The target is the small peptidoglycan-associated lipoprotein from Mesobacillus, possibly a single domain of it.

Target sequence: MELNEDIKQIVFFSDDENYKQEASYYDAIIELKKEYPAEFENIVVISAANANKYYDLFKVNKFPAILIVHQEQVLANVNGIVSKDQIIEPLSAVLNND

Starting nanobody, numbered sequentially along the chain: QVQLVESGGGLVQAGGSLRLACIASGRTSDVHVYAWFRQAPGKEREFVAAINTLVDRTYYGESVKGRFTISRDNAKNTVYLQMNRLKPEDTAVYFCAAAQRFGDDLTDPSNYDFWGQGTQVTVSS

The predicted pose of the binder on its target:
């Protein structure tokens, strides 16, 4: 997997077999994409089954998870079962700091 | 308003293949899930497959998993259902459906906002 170091990259760790737990994440993505279309057009999706390949880079062990990565650094990490606003607020804060 | 038009149905012998298409028009930018359902005479609508347009994740009903493939051509606003190794029990009217939000249960028809008129698939033994 190759990340675009020129932009803040959205990475979503998805549990394919448990999509009902991901509804708040998709609702957050829908809302955030309206304001940050370029970042969410290039969203990278990693299945939970493959997540351990990326553990050293991202340190993700709770799913689902959505991260913002720039220049190999994790700028935001929201994970687990959370509300839409608990996803939007921290991601918006990072995306507004251009 | 989103409009959905299905095509590609027909008569095919058991073991054969068909490819259904669903052409979406209208405010398609607000659609985040496309799905296929089917209904045999005297039965309830059955979930077949869905695709999440945000991340292109696909979902399948157990009776079709491994035989059917849902896909999307974003440029054409078209969703496809490739049906392989067809069986007589696959005989049904196939409906395209669309939703503006990712719901709690993709298999529940009530979570879908827009529906096509359906296309008949008949599999002879």
């Amino acid at each position: 997997m190759e990340l675009n170091e020129d932009i803040k990259q959205i990475v979503f760790f998805s549990d394919d077999e448990n999509y009902k737990q991901e509804a708040s994440y998709y609702d957050a993505i829908i809302e955030l994409k309206k304001e940050y279309p370029a970042e969410f057009e290039n969203i990278v999706v990693i299945s939970a089954a493959n997540a351990n390949k990326y553990y050293d880079l991202f340190k993700v062990n709770k799913f689902p998870a959505i991260l913002i990565v720039h220049q190999e650094q994790v700028l935001a990490n929201v994970n687990g079962i959370v509300s839409k606003d608990q996803i939007i607020e921290p991601l918006s804060a990072v995306l507004n700091n251009d | 308003q989103v409009q959905l038009v299905e095509s590609g149905g027909g008569l095919v012998q058991a073991g054969g293949s068909l490819r259904l298409a669903c052409i979406a028009s209208g405010r398609t930018s607000d659609v985040h899930v496309y799905a296929w359902f089917r209904q045999a005479p005297g039965k309830e609508r059955e979930f077949v497959a869905a695709i999440n347009t945000l991340v292109d994740r696909t979902y399948y009903g157990e009776s079709v998993k491994g035989r059917f493939t849902i896909s999307r051509d974003n440029a054409k606003n078209t969703v496809y259902l490739q049906m392989n190794r067809l069986k007589p029990e696959d005989t049904a009217v196939y409906f395209c459906a669309a939703a503006q939000r990712f719901g709690d249960d993709l298999t529940d028809p009530s979570n879908y906002d827009f529906w096509g008129q359906g296309t008949q698939v008949t599999v002879s033994s």

All structures and outcomes here are computational predictions, judged at the binding interface, and none is measured.

## Variant 1: N52V

Should N52V be avoided in the binder?

Prediction: Yes, modelled binding drops. N52, in CDR2, only grazes the target's Y26, yet with valine there the binder has no reliable pose. So faint a contact does not explain the loss, though asparagine may help shape the loop. The starting design remains the current lead.

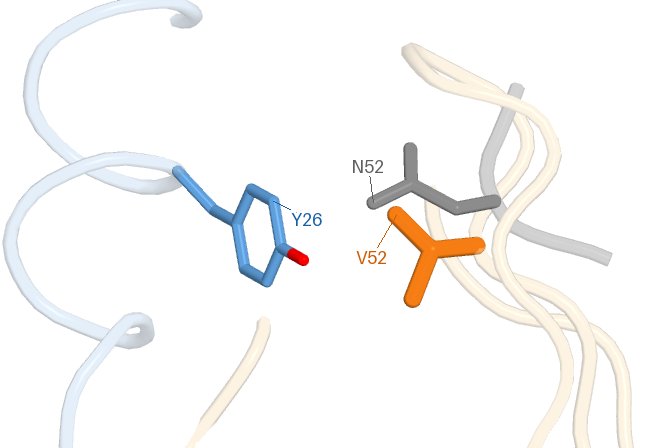
N52V near the target's Y26, with the old side chain gray, the new one orange and target residues blue. These views use one predicted model apiece and draw its polar contacts as dashes; the discussion ignores those that don't recur across predictions.

## Variant 2: T107G

How is binding affected by T107G?

Prediction: It isn't, really. Threonine and glycine alike only brush the target's Y19 from CDR3. Elsewhere, the binder's F102 gains packing on target A23 and a backbone hydrogen bond to target D27, while the binder's R101 comes near the like-charged target K84. These shifts may cancel out, and T107 stays.

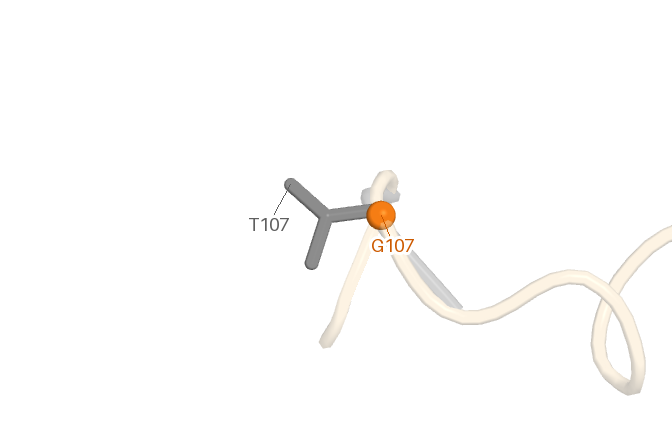
T107G, with the old binder laid onto the new pose and no target residue close enough to draw.

## Variant 3: V55I

What happens to affinity for the target when V55I is introduced?

Prediction: Computed affinity rises. In CDR2, V55 packs against the target's Y26, I43 and V45. Isoleucine keeps Y26 and V45 and trades I43 for F12, a strand residue. Its extra carbon probably fills this hydrophobic patch more fully. V55I becomes the current lead.

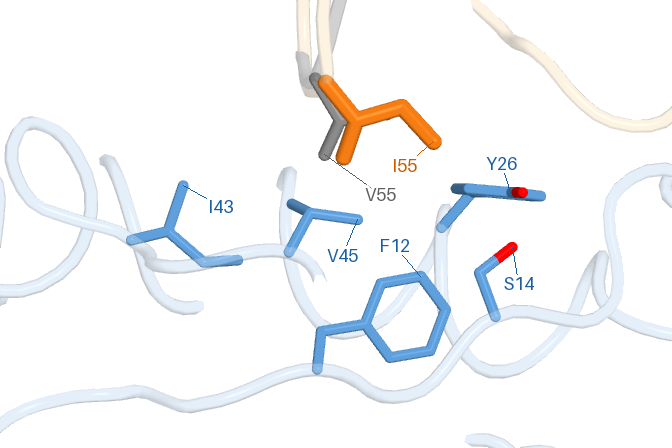
V55I among the target's F12, S14, Y26, I43 and V45.

## Variant 4: L54F

Is L54F affinity-enhancing, affinity-reducing or affinity-neutral?

Prediction: Affinity-reducing. The CDR2 leucine rests on the target's helical residues Y26 and I30. Phenylalanine keeps I30 and reaches I29 but gives up Y26. The binder's I55 also loses Y26, and its R101 loses a salt bridge to target D27. The rigid ring seems to unsettle neighbouring contacts, and L54 is kept.

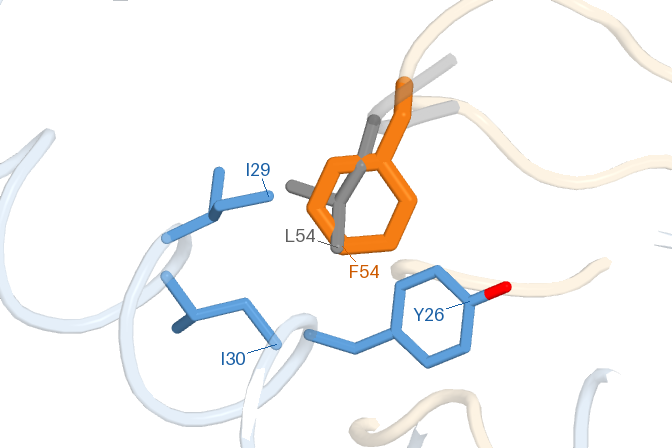
L54F beside the target's Y26, I29 and I30.

## Variant 5: R101I

Could you tell me whether R101I tends to improve or spoil binding?

Prediction: It tends to spoil it. R101, in CDR3, forms a salt bridge with the target's D27, whereas isoleucine finds no lasting contact. A shorter, uncharged side chain is probably a poor match beside this acidic residue. The current lead keeps its arginine.

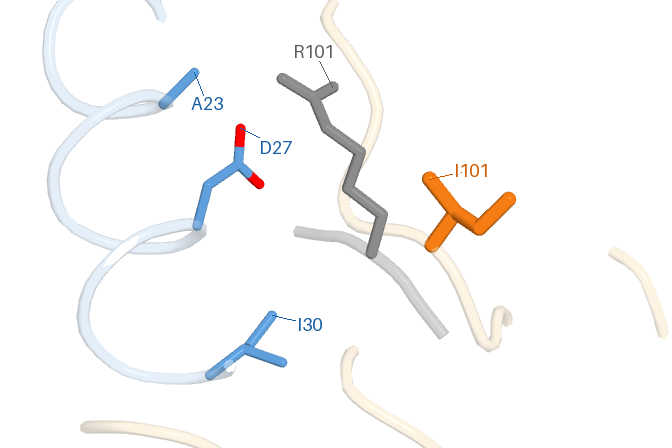
R101I near the target's A23, D27 and I30.

## Variant 6: Q100K

Does the binder bind the target better with Q100K?

Prediction: No, about the same. Glutamine and lysine both make only glancing contact from CDR3 with the target's I30. The added positive charge gains no partner, which likely explains the indifference. Q100 stays.

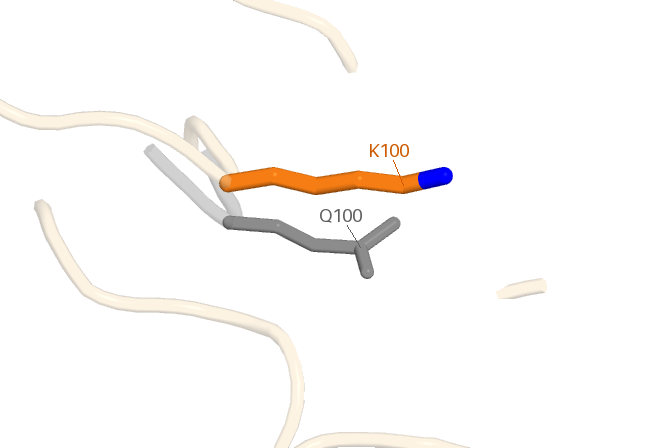
Q100K, with no target residue close enough to draw.

## Variant 7: D104N

Should D104N be avoided?

Prediction: Not necessarily; it comes out neutral. D104, in CDR3, skims the target's Y19, and asparagine skims both Y19 and K20. Neither makes a firm contact, so the negative charge appears to matter little here. The mutation is not carried forward.

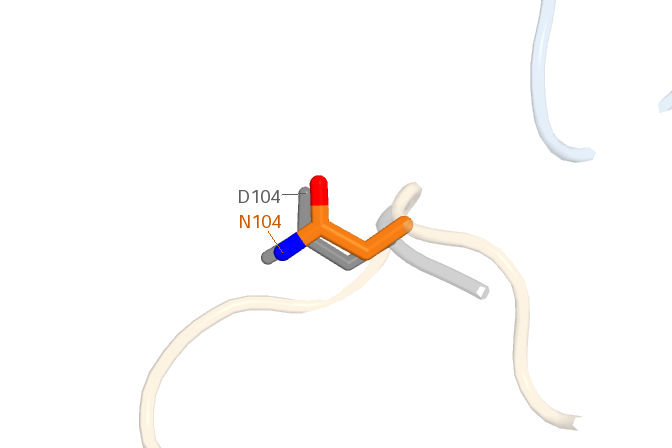
D104N, with no target residue near enough to be shown.

## Variant 8: R57D

How is binding affected by R57D?

Prediction: Negatively. In CDR2, R57 hydrogen-bonds to the target's S14 and both packs against and forms a salt bridge with its loop residue D16. Aspartate keeps the S14 bond but puts a negative charge beside D16. Repulsion is the likely cost, and new packing of the binder's Y59 on D16 does not make up for it. R57 remains in the current lead.

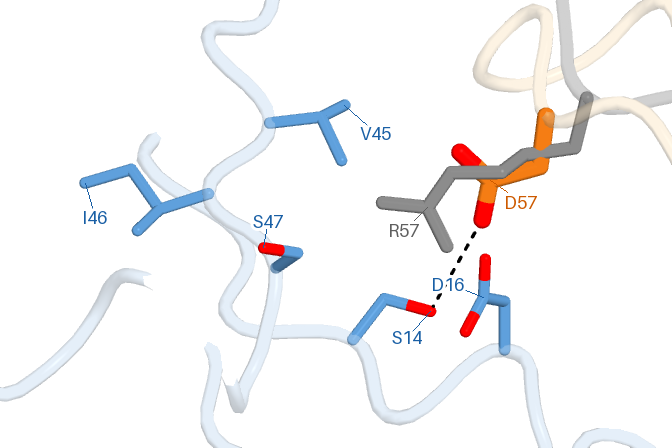
R57D with the target's S14, D16, V45, I46 and S47.

## Variant 9: R57H

What happens to affinity when the binder carries R57H?

Prediction: Modelled affinity holds steady. Histidine still packs on the target's D16, but without arginine's salt bridge or its hydrogen bond to target S14. The binder's Y59 gains packing on D16, while its I55 loses target Y26. The salt bridge thus looks dispensable, suggesting that aspartate suffered more from its own charge than from arginine's absence. The current lead is unchanged.

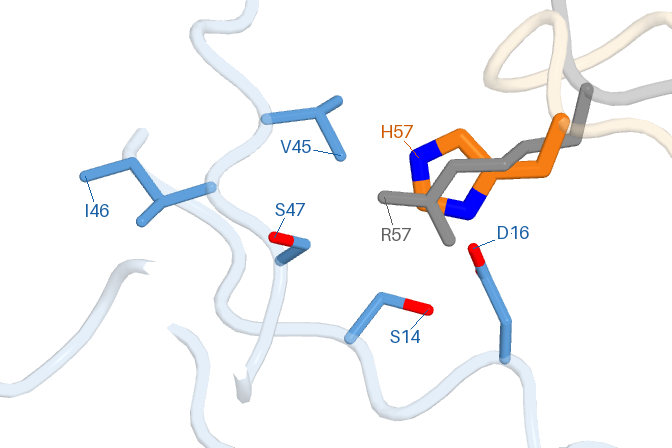
R57H facing the target's S14, D16, V45, I46 and S47.

## Variant 10: Y59R

How would you categorise the effect of Y59R on affinity?

Prediction: Strongly affinity-reducing. Y59, in CDR2, packs against the target's helical Y19. With arginine, the complex can no longer be modelled with confidence. A flexible, charged side chain apparently cannot replace the broad ring surface that tyrosine offers. Y59 is retained.

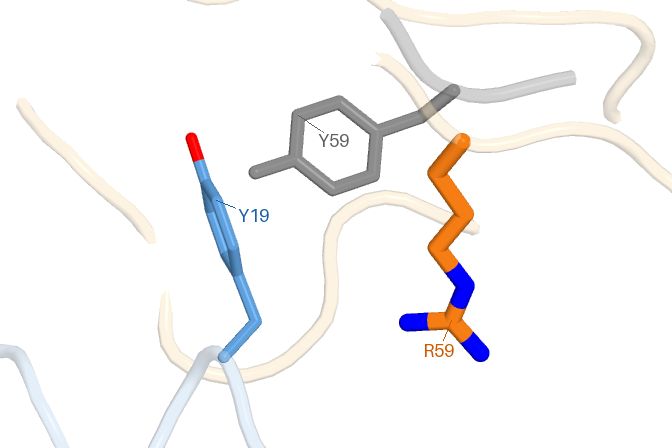
Y59R next to the target's Y19.

## Variant 11: N52Y

Could you let me know whether N52Y tends to help or harm binding?

Prediction: It tends to harm it badly. Asparagine hardly meets the target's Y26, but tyrosine, like valine before it, leaves the binder's placement uncertain. Since a small hydrophobic residue and a large aromatic one both fare worse, size alone is an unlikely cause. CDR2 may depend on asparagine's compact polar group, and N52 stays.

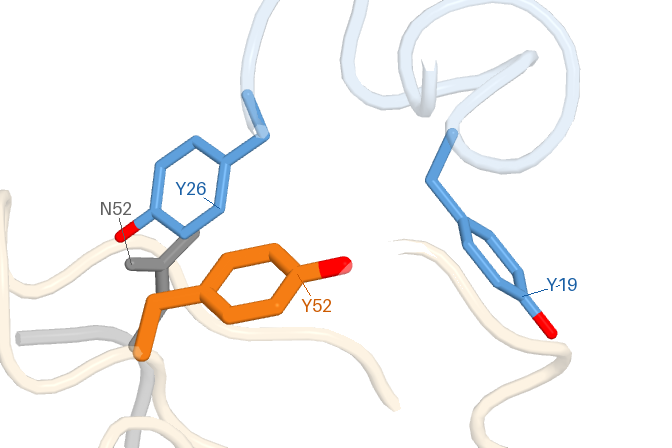
N52Y near the target's Y19 and Y26.

## Variant 12: I55Q

Does the binder bind better with I55Q?

Prediction: No, far worse. I55 sits against the target's F12, Y26 and V45, and with glutamine no dependable pose emerges. Burying a polar amide among these side chains would probably cost its hydrogen bonds to water with little in return. That fits the better showing of both valine and isoleucine, and I55 is kept.

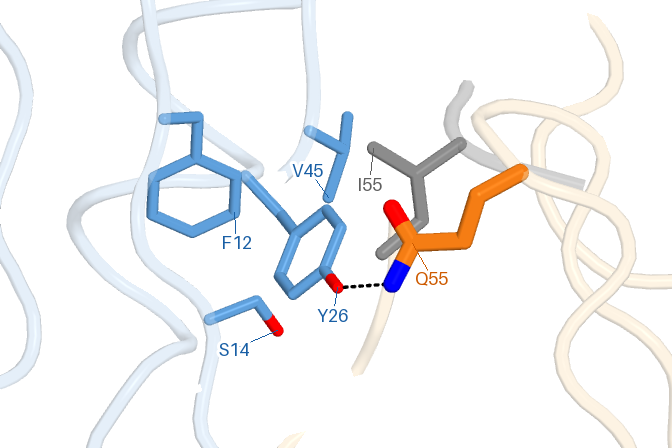
I55Q among the target's F12, S14, Y26 and V45.

## Variant 13: F102V

Should F102V be avoided?

Prediction: No, it boosts computed binding. F102, in CDR3, packs on the target's Y19 and Y26. Valine keeps only Y26, and the binder's R101 loses its salt bridge to target D27. These losses do not explain the gain, though a smaller side chain may let the loop settle more comfortably. They also suggest that the R101I result involved more than the salt bridge. The current lead now carries V55I+F102V.

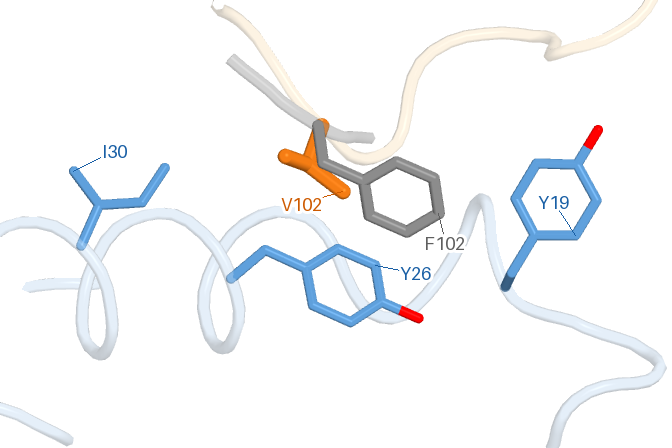
F102V beside the target's Y19, Y26 and I30.

## Variant 14: V102W

How is binding affected by V102W?

Prediction: Very negatively. Valine packs on the target's Y26, while tryptophan leaves the binder without a trustworthy pose. The preference at this position runs from valine through phenylalanine to tryptophan, smallest first, which suggests limited room against the target's helical surface. V102 stays.

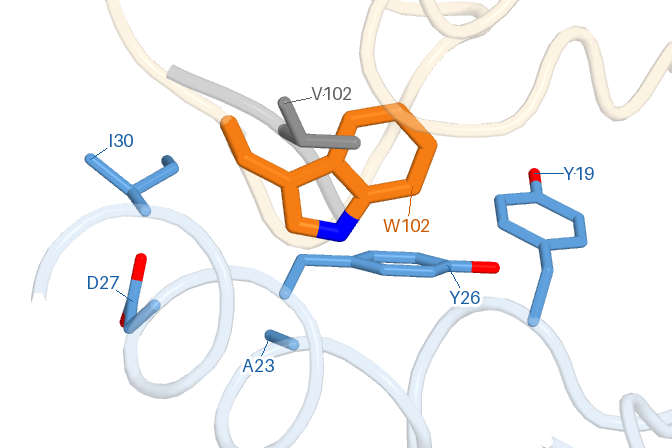
V102W with the target's Y19, A23, Y26, D27 and I30.

## Variant 15: G103L

What happens to affinity when G103L is introduced?

Prediction: Computed affinity falls sharply. G103, in CDR3, lightly touches the target's Y19, K20, A23 and Y26, whereas leucine retains only a faint contact with Y19. Glycine probably lets the loop lie close to the helix, or adopt a backbone shape that leucine resists. The current lead keeps G103.

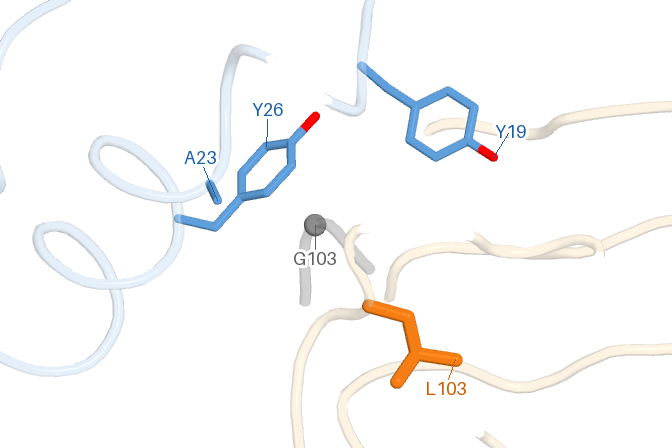
G103L near the target's Y19, A23 and Y26.

## Variant 16: L106Y

Does L106Y enhance affinity, reduce it or leave it alone?

Prediction: It is affinity-neutral. In CDR3, leucine and tyrosine each pack on the target's Y19 and make a backbone hydrogen bond to it. The binder's D105 gains a salt bridge with target K20, to no clear benefit. Either side chain seems to cover Y19 adequately, and L106 is retained.

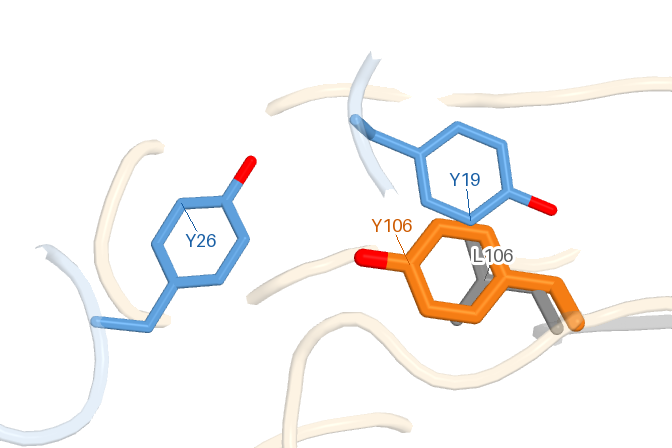
L106Y beside the target's Y19 and Y26.

## Variant 17: R57N

Would you say that R57N tends to improve or spoil binding?

Prediction: It tends to improve it. In the current lead, R57 hydrogen-bonds to the target's S14 and packs on D16, but no longer forms the salt bridge. Asparagine keeps the S14 bond and lets go of D16, while the binder's L54 gains packing on target I29. A short, neutral amide plausibly supplies the bond that histidine lacked without the repulsion that aspartate brought. R57N is carried forward.

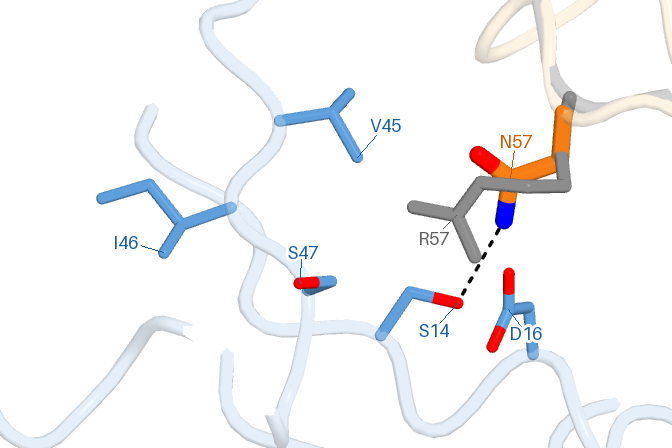
R57N with the target's S14, D16, V45, I46 and S47.

## What the target wants from a binder

The best design carries V55I+R57N+F102V. It has a confidently modelled interface and is predicted to bind far better than the starting nanobody.

Final sequence: QVQLVESGGGLVQAGGSLRLACIASGRTSDVHVYAWFRQAPGKEREFVAAINTLIDNTYYGESVKGRFTISRDNAKNTVYLQMNRLKPEDTAVYFCAAAQRVGDDLTDPSNYDFWGQGTQVTVSS

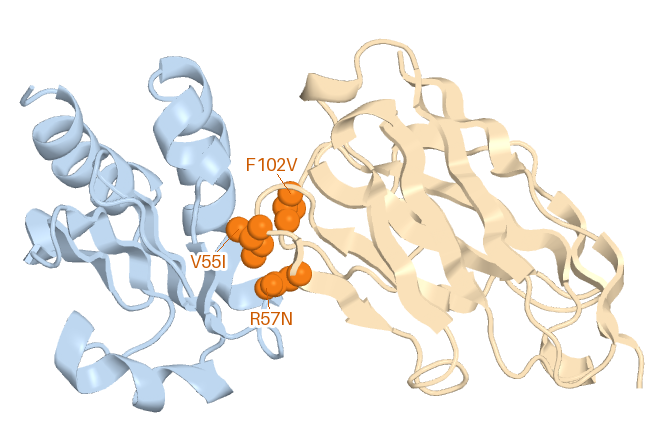
The whole final complex, with the target pale blue, the binder pale orange and the side chains that differ from the start as orange spheres.

The predictions favor moderately sized aliphatic side chains around the target's Y26, which the binder's L54, I55 and V102 all pack against. L54 also covers target I29 and I30, with the binder's H32 joining it on I30, and I55 reaches target F12 and V45.

At the target's Y19, they favor tyrosine at binder position 59, which also rests on target D16, and leucine or tyrosine at 106 for packing alongside a backbone hydrogen bond. Binder position 57 does best with a short, neutral side chain that hydrogen-bonds to target S14. The binder's N52, R101 and G103 are worth keeping despite having no firm contact in the final model, while the mutations tried at 100, 104 and 107 make little difference.

The predictions argue against aromatic bulk at binder positions 54 and 102, a polar amide at 55, a negative charge at 57, arginine at 59, valine or tyrosine at 52, isoleucine at 101 and leucine at 103. Overall, they favor a close hydrophobic fit over added bulk or extra salt bridges.